# Questions to ask of a nanobody on a sulfurtransferase

The target is a sulfurtransferase from Deltaproteobacteria bacterium RIFOXYD12_FULL_57_12, possibly one domain of it. The binder is a nanobody, a single antibody domain that grips with three loops (CDR1, CDR2 and CDR3) held on a framework. Residues are numbered sequentially along each chain.

Target: MNEWLELAGKRYELNCKGYLIDMSLWDEPLLSWFATQEQIQITSDHRQVIDFLRNYFSEKKGHPVVRMISTAMHEILGPDKGSVKYFHILFPGGIHQAFKVAGLPMQHSCC

Starting design: EVQLVESGGGLVQAGGSLRLSCVASGITFGDDYTAWYRQPPGNERDWVATIVDGETFYADSVKGRFTVSRDNAKNTLYLQMNSLEPEDTATYYCWDEEHEIWGQGTLVTVSS

Modelled complex:
Amino acid sequence: MNEWLELAGKRYELNCKGYLIDMSLWDEPLLSWFATQEQIQITSDHRQVIDFLRNYFSEKKGHPVVRMISTAMHEILGPDKGSVKYFHILFPGGIHQAFKVAGLPMQHSCC
Amino acid sequence: EVQLVESGGGLVQAGGSLRLSCVASGITFGDDYTAWYRQPPGNERDWVATIVDGETFYADSVKGRFTVSRDNAKNTLYLQMNSLEPEDTATYYCWDEEHEIWGQGTLVTVSS
Repeated sequence: MNEWLELAGKRYELNCKGYLIDMSLWDEPLLSWFATQEQIQITSDHRQVIDFLRNYFSEKKGHPVVRMISTAMHEILGPDKGSVKYFHILFPGGIHQAFKVAGLPMQHSCC
Repeated sequence: EVQLVESGGGLVQAGGSLRLSCVASGITFGDDYTAWYRQPPGNERDWVATIVDGETFYADSVKGRFTVSRDNAKNTLYLQMNSLEPEDTATYYCWDEEHEIWGQGTLVTVSS
């Protein structure tokens, strides 16, 4: 069963696992709400990775693998931050946490 | 049929050790990004440890206590858990990124 979330007068439909149904509704209030639920503090590095994730999905209609993400981080954030290790520092819940926070559809939806 | 099957969970006293196994069938782990996650009761699934290309990575909460390894000849991913604490109580899941598949989980309960 999908759920509805209301933030600042705007409604967001989430699936049973808390993933955003309509990517086009993703915005700053929703990002802040996701960050609170996931107990992460969003930095500029997070935002750049999130932007990569959202752009990748919009173009490819699929989720990137971790090595694609770390390669992008290397180019965008620099060699010291372009690693699977730093990805897990940004997103302690792993790749699925990053997809949820970025407002991507759930992989293999099972709702 | 492709599946991952975890085993080795159970009830253990604090300070104890357990070794979890995840056997893959229908696929070969090879050099895939493979990981252990855990879901404590009433909480979201959290990353625990990863092995990829022979490198290992650990969540801060388990570093120094848990060791992830993979035996490709047996197509099995392992998690050695030492110095277990009650906070380690969770269902532990195996994940393979290339095939985008989860195991069904194995329950670990650590009693004080």

How does the starting design sit? In the model, CDR3 lies along the target's Val65 and Val66, where binder Glu97 hydrogen-bonds through its side chain to the backbone of Val66. CDR1 adds Tyr33, which packs against Val66 and hydrogen-bonds to His88. From CDR2, Phe57 covers Val84 and Lys85, while Asp53 forms a salt bridge with Arg67. The framework helps too: Glu44 pairs with Lys100, and Trp47 rests on His88, Gly93 and Gly94. Trp95 and Trp102 both lean on His96.

Structures and rankings here are computed predictions, not measurements of affinity. Each step tests one or more swaps on the baseline, meaning the best design so far.

## 1. What does the CDR2 swap Phe57 to Met do?

It ranks lower than the baseline, which stays as it is. Phe57 lies over target Val84 and Lys85. With Met, the model settles on no reliable placement, so the fate of those contacts is unknown. Met is also nonpolar, but it lacks the aromatic ring, and that may matter in this setting.

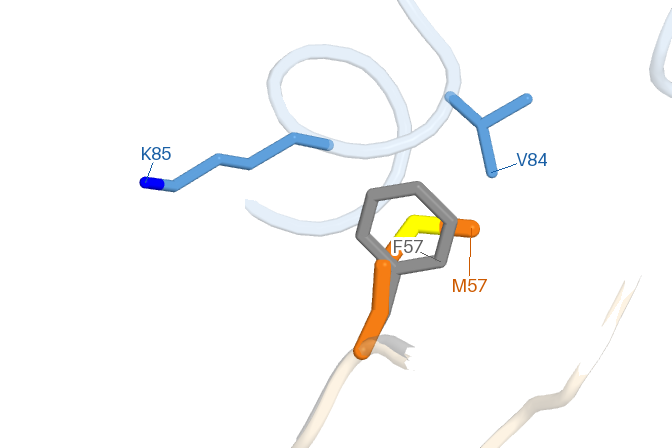
Phe57 to Met laid onto the earlier pose, with the old side chain gray, the new one orange and target Val84 and Lys85 blue. These views use one predicted model apiece and draw its polar contacts as dashes; the discussion ignores those that don't recur across predictions.

## 2. In CDR3, can Glu98 to Asp help?

The shorter acid comes out behind in the prediction, and the baseline is kept. Glu98 has no lasting contact with the target here, and the variant's own placement is uncertain. The contacts therefore don't explain the drop.

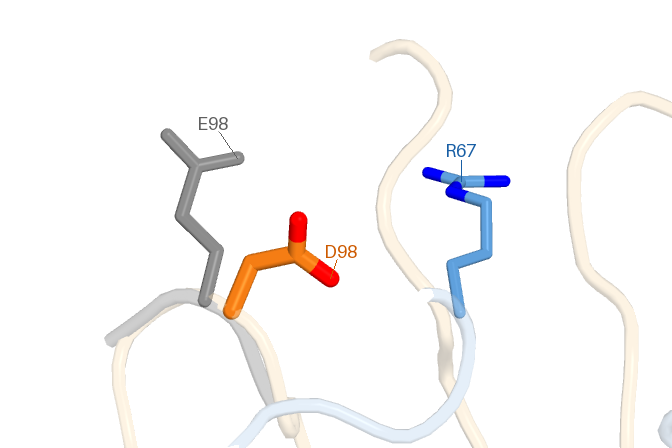
Glu98 to Asp laid onto the earlier pose, near target Arg67.

## 3. Does CDR1 need the hydroxyl that Tyr33 to Phe removes?

The swap is predicted to bind more weakly, so Tyr33 remains in the baseline. Tyr33 packs on target Val66 and hydrogen-bonds to His88. Phe keeps the ring but cannot make that side-chain hydrogen bond, which is a likely part of the cost, although the variant's pose is unsure.

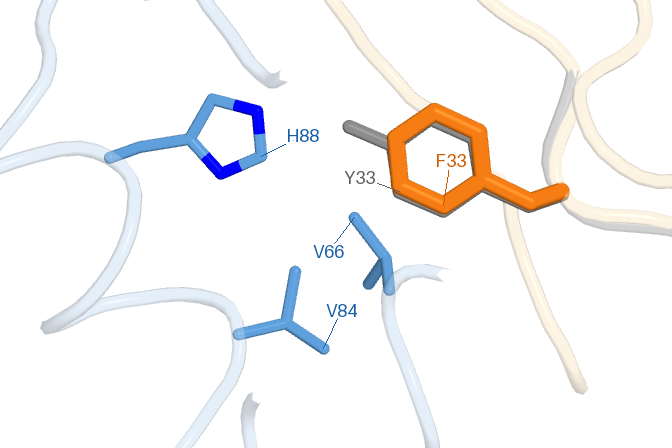
Tyr33 to Phe laid onto the earlier pose, with target Val66, Val84 and His88.

## 4. What if Glu100 to Leu makes CDR3 greasier?

This one ranks lower, and the baseline does not change. Glu100 only grazes target Gln107, so there is little contact to lose, and no dependable pose shows what Leu does instead. The reason stays open.

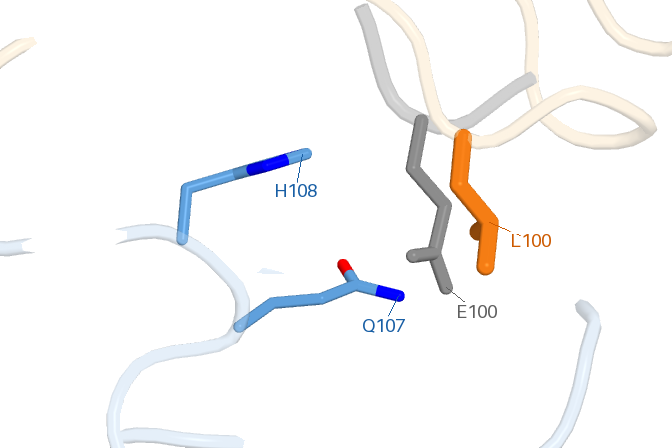
Glu100 to Leu, with target Gln107 and His108.

## 5. Next to two valines, does Glu97 to Ile suit CDR3?

It is predicted to bind far more weakly, and Glu97 stays. Packing on target Val65 and Val66 might seem to invite a nonpolar residue. But Glu97 also hydrogen-bonds to the backbone of Val66, and Ile's side chain has no polar group to do so. That loss probably weighs heavily, though the variant's position is not well resolved.

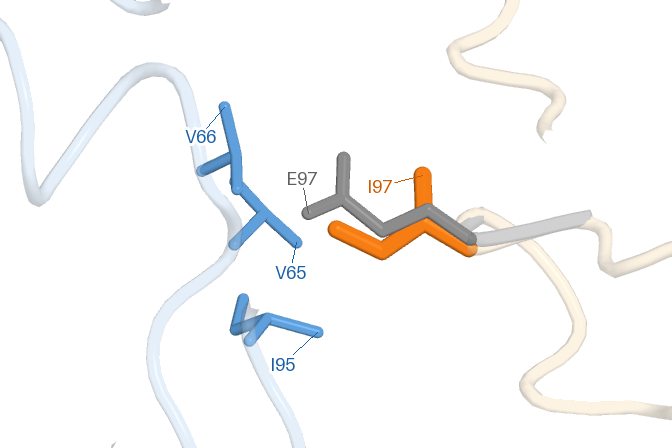
Glu97 to Ile laid onto the earlier pose, with target Val65, Val66 and Ile95.

## 6. How does a positive charge fare in CDR1, with Tyr33 to Arg?

It falls far behind in the prediction, and the baseline holds. Tyr33's packing on target Val66 and its hydrogen bond to His88 have no trustworthy replacement in the model. A long, charged side chain is probably a poor match for nonpolar Val66.

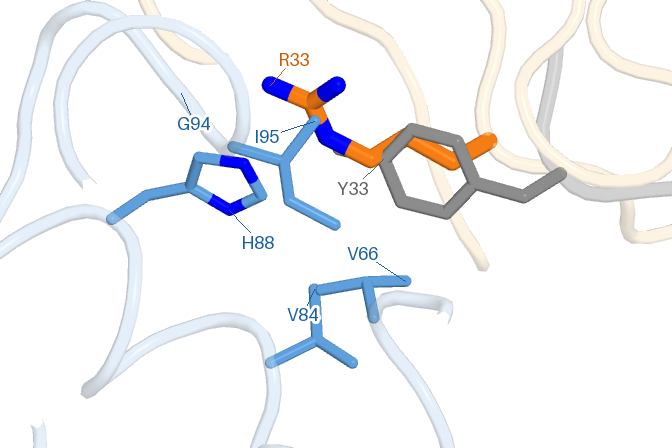
Tyr33 to Arg, with target Val66, Val84, His88, Gly94 and Ile95.

## 7. Is a shorter acid better in CDR3, with Glu97 to Asp?

Yes, in the prediction: the swap ranks higher and becomes the new baseline. Asp97 keeps everything Glu97 had, packing on target Val65 and Val66 and hydrogen-bonding to the backbone of Val66. Elsewhere, Tyr33 now also reaches Val84. The shorter side chain may simply let the loop sit better while preserving the acid.

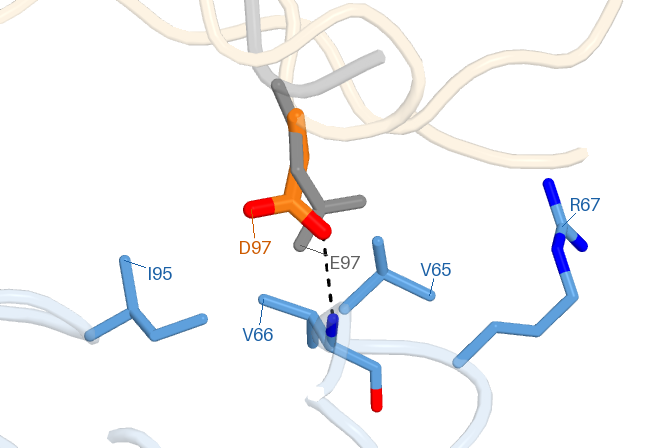
Glu97 to Asp, with target Val65, Val66, Arg67 and Ile95.

## 8. What do Tyr33 to Arg, Val52 to Ile and Trp95 to Phe do together?

The trio is predicted to bind far more weakly, leaving the baseline untouched. Tyr33 touches target Val66 and Val84 and hydrogen-bonds to His88, Val52 packs on Val84, and Trp95 packs on His96 and Gln107. None of these can be traced reliably in the variant. Arg33 already ranks far lower on the starting design, so it may contribute, but this step cannot divide the blame.

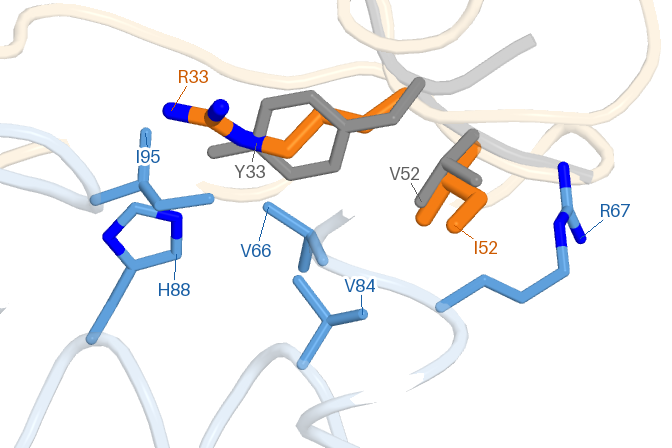
Tyr33 to Arg and Val52 to Ile laid onto the earlier pose, with target Val66, Arg67, Val84, His88 and Ile95.

## 9. Can CDR3 do without a side chain, with Asp97 to Gly?

It ranks far lower, and Asp97 is retained. Asp97 packs on target Val65 and Val66 and hydrogen-bonds to the backbone of Val66. Gly has no side chain to do either, which likely explains much of the fall, even without a firm pose for the variant.

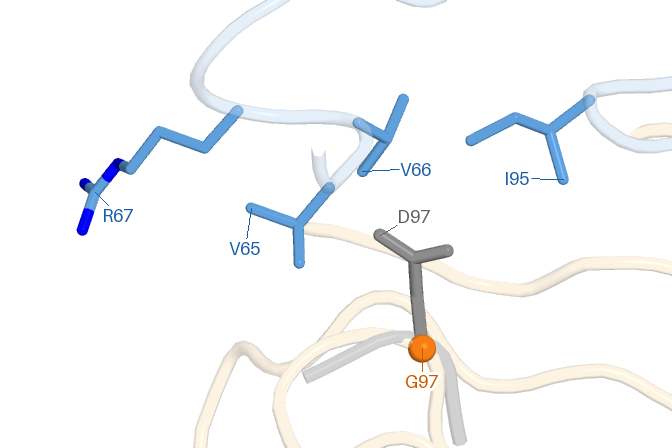
Asp97 to Gly, with target Val65, Val66, Arg67 and Ile95.

## 10. What follows from Tyr33 to Ile, Thr34 to Asn and Glu98 to Asp together?

The combination comes out far ahead and becomes the new baseline. The whole pose shifts. Ile33 packs on target Val66, Arg67 and Val84, giving up Tyr33's hydrogen bond to His88. Asp98 keeps the salt bridge to Arg67 that Glu98 makes in the previous baseline, while residue 34 has no steady contact before or after.

Other contacts trade places. Glu44 gains Met106, the backbone of Arg45 hydrogen-bonds to His96, and Trp95 moves from His96 to Val65. Asp53 loses its salt bridge with Arg67, and Trp102 leaves His96. A nonpolar residue at 33 plausibly suits the two valines, but the gain belongs to the three swaps jointly.

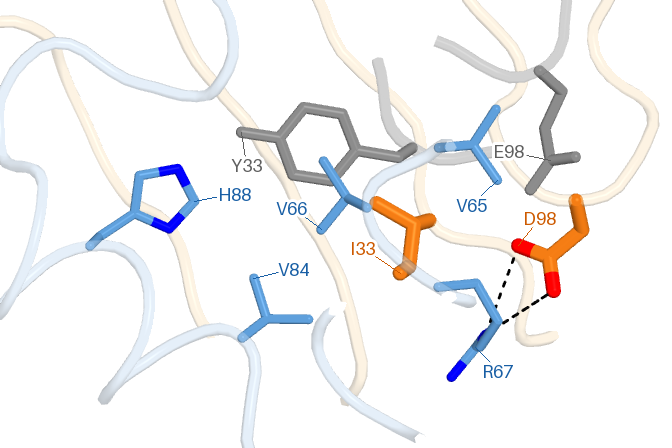
Tyr33 to Ile and Glu98 to Asp, with target Val65, Val66, Arg67, Val84 and His88.

## 11. How do Asp32 to Leu, Ile33 to Leu and Phe57 to Asn fare as a set?

They rank far lower, and the baseline stands. Asp32 only brushes target Arg67, but Ile33 packs on Val66, Arg67 and Val84, and Phe57 covers Val84, Lys85 and His88. The variant has no well-defined pose. Polar Asn may be a weak substitute for Phe's nonpolar surface, yet the three effects cannot be separated.

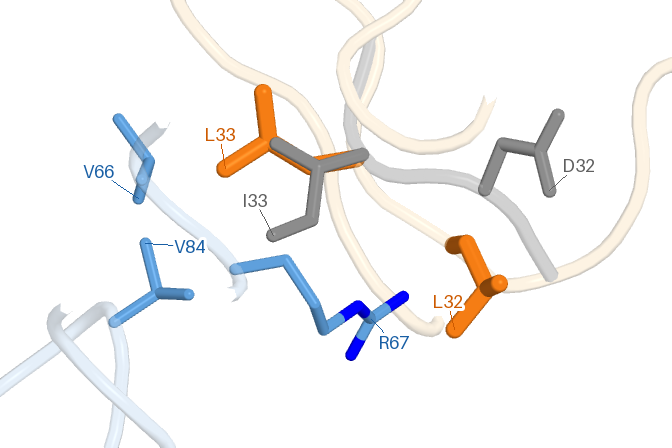
Ile33 to Leu and Asp32 to Leu laid onto the earlier pose, with target Val66, Arg67 and Val84.

## 12. Is there room in CDR2 for Val52 to Ile?

Apparently not: the swap is predicted to bind far more weakly, and Val52 stays. Ile52 still packs on target Val84, just as Val52 does. Around it, Trp47 picks up Pro92, but Phe57 loses Val84 and the backbone of Arg45 loses its hydrogen bond to His96. The added bulk may disturb these neighbors.

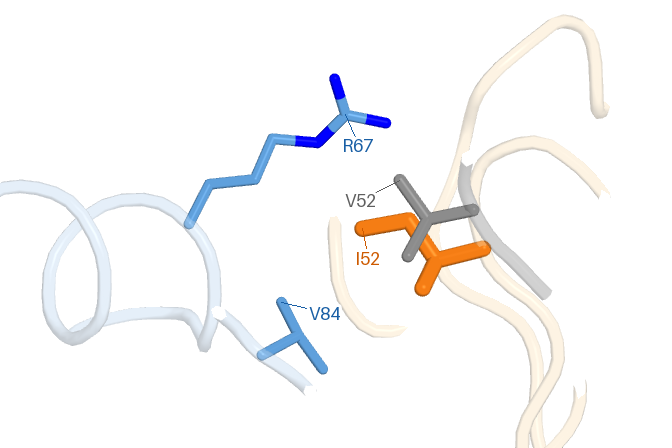
Val52 to Ile, with target Arg67 and Val84.

## 13. And does Val52 to Leu do any differently in CDR2?

It also finishes far behind in the prediction, so the baseline is unchanged. Val52's contact with target Val84 cannot be followed here, because the variant's pose is unreliable. Leu is again larger than Val, so crowding is a reasonable suspicion.

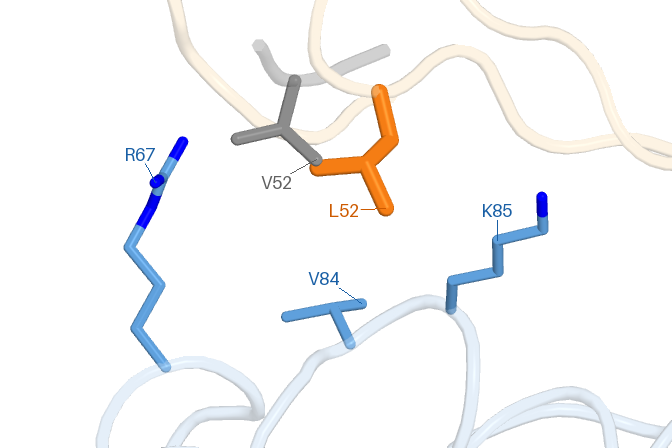
Val52 to Leu, with target Arg67, Val84 and Lys85.

## 14. Are close relatives interchangeable in CDR1, as in Ile33 to Leu?

Not by this prediction, which ranks Leu far lower and leaves Ile33 in place. Leu33 still packs on target Val66 and Val84 but no longer on Arg67. The two residues match in size and polarity and differ in branching, so side-chain shape probably matters here.

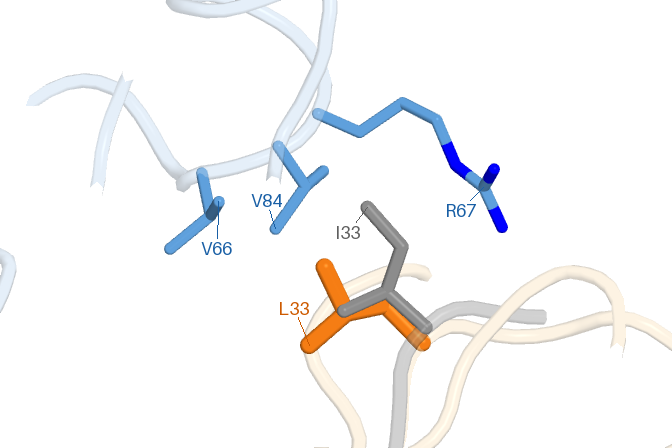
Ile33 to Leu, with target Val66, Arg67 and Val84.

## 15. Does an added acid in CDR2, Thr50 to Asp, pay off?

No; it is predicted to bind far more weakly, and the baseline is kept. Thr50 merely skims target Val84 and His88, whereas Asp50 gains a hydrogen bond to His88. In the same model, Ile33 and Phe57 both lose Val84, and the backbone of Arg45 loses its hydrogen bond to His96. One new polar contact seems not to repay those losses.

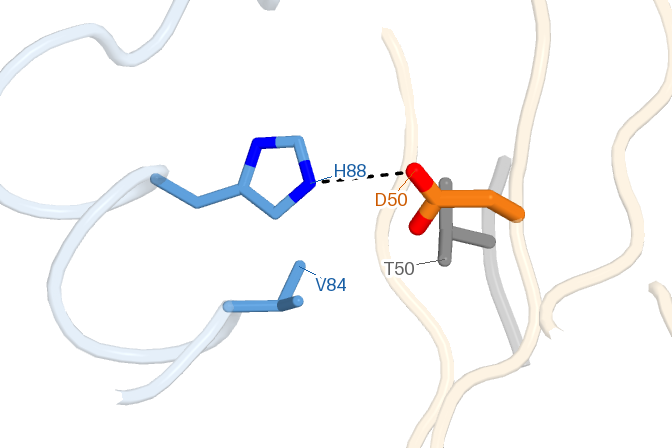
Thr50 to Asp, with target Val84 and His88.

## 16. What does an aromatic ring bring to CDR1, with Asp32 to Tyr?

The variant ranks far lower, and Asp32 remains. Asp32 has only a marginal contact with target Arg67, and the model gives no solid view of Tyr32. Losing a negative charge near Arg67 may hurt, but such a slight contact hardly accounts for so large a drop.

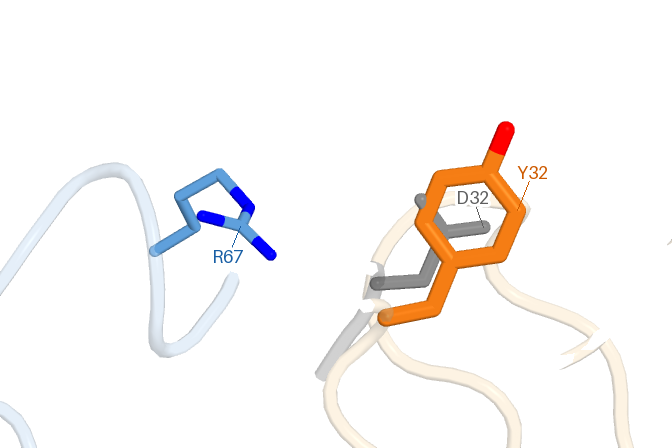
Asp32 to Tyr, with target Arg67.

## 17. On this baseline, what does Phe57 to Met do in CDR2?

Here it comes out ahead and becomes the new baseline, although the same swap ranks lower on the starting design. Met57 packs on target Val84, Lys85 and His88, exactly as Phe57 does. Trp47 lets go of Gly93 and Trp95 of Val65, so the contact changes don't explain the gain. The effect evidently depends on the rest of the design.

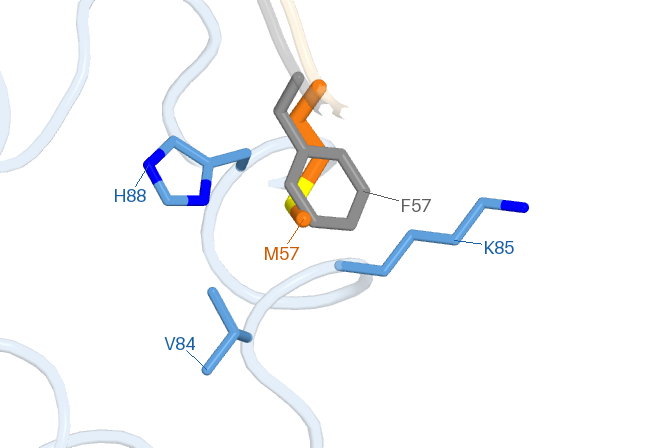
Phe57 to Met, with target Val84, Lys85 and His88.

## 18. Can CDR1 carry an acid at the center, with Ile33 to Glu?

It is predicted to bind far more weakly, and Ile33 stays. Ile33 packs on target Val66, Arg67 and Val84. Glu could in principle attract Arg67, but its charge is a poor match for the two valines, a likely cost. The variant's actual placement is unclear.

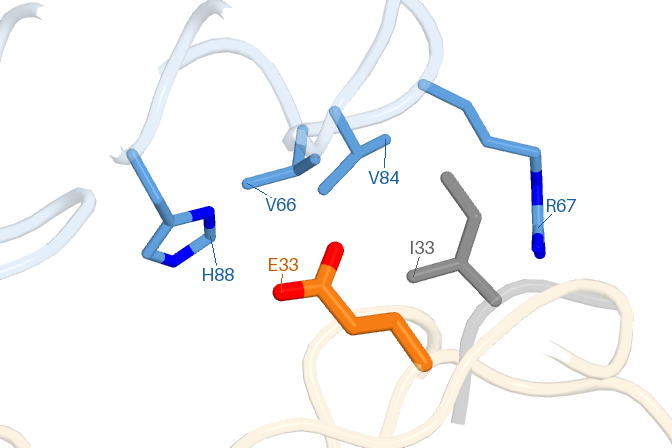
Ile33 to Glu, with target Val66, Arg67, Val84 and His88.

## 19. Does CDR3 need the charge that Asp98 to Asn removes?

The prediction suggests so: the swap ranks far lower, and the baseline keeps Asp98. Asp98 forms a salt bridge with target Arg67. Asn is nearly the same size but neutral, so it cannot form one. That loss is the probable reason, though no secure pose confirms it.

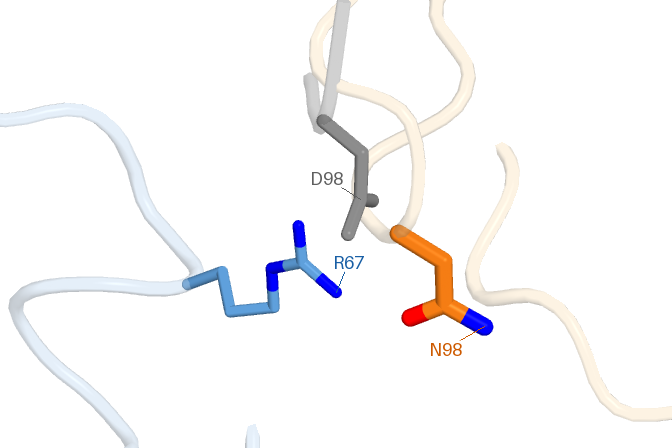
Asp98 to Asn, with target Arg67.

## Which design leads, and what does this target want?

The leader is the baseline set by Phe57 to Met in step 17. It differs from the start by Tyr33 to Ile, Thr34 to Asn, Phe57 to Met, Glu97 to Asp and Glu98 to Asp, and it ranks far higher.

Final design: EVQLVESGGGLVQAGGSLRLSCVASGITFGDDINAWYRQPPGNERDWVATIVDGETMYADSVKGRFTVSRDNAKNTLYLQMNSLEPEDTATYYCWDDDHEIWGQGTLVTVSS

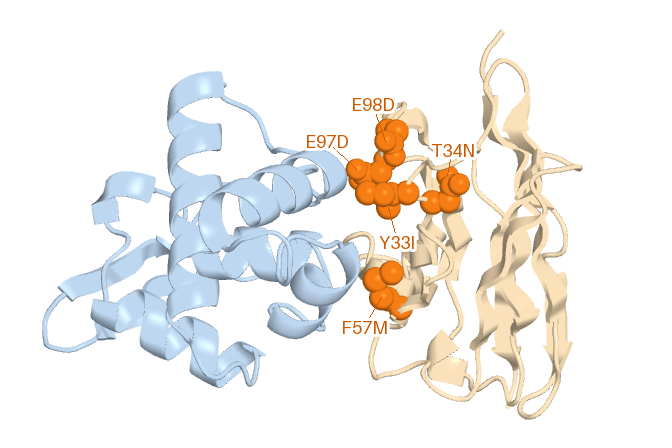
The whole final complex, target pale blue and binder pale orange, with the side chains that differ from the start as orange spheres.

The predictions favor an acidic CDR3 against target Val65, Val66 and Arg67. Position 97 wants a short acid that hydrogen-bonds to backbone: Asp ranks above Glu, while Ile and Gly fall far behind. Position 98 wants a negative charge for Arg67. Whether Asp beats Glu there is unsettled, since Asp ranks lower alone on the start and rises only as part of a trio.

Beside Val66 and Val84, the predictions favor Ile at 33 in the final pose, with Leu and Glu far behind. Its arrival is tied to two other swaps, so its own share is unknown. Val52 is best left alone, as both larger residues rank far lower. Position 57 wants a broad nonpolar side chain over Val84, Lys85 and His88, with the choice between Met and Phe depending on the background.

Thr50 and Asp32 are also best kept, despite their faint contacts in the baselines where they are tested. The framework contributes through Asn43 to target Lys17, Glu44 to Tyr19 and Met106, and the backbone of Arg45 to His96, though no step tests these positions. Above all, the predictions warn against removing the acids that face Val66 and Arg67, placing charge at 33, or adding bulk at 52.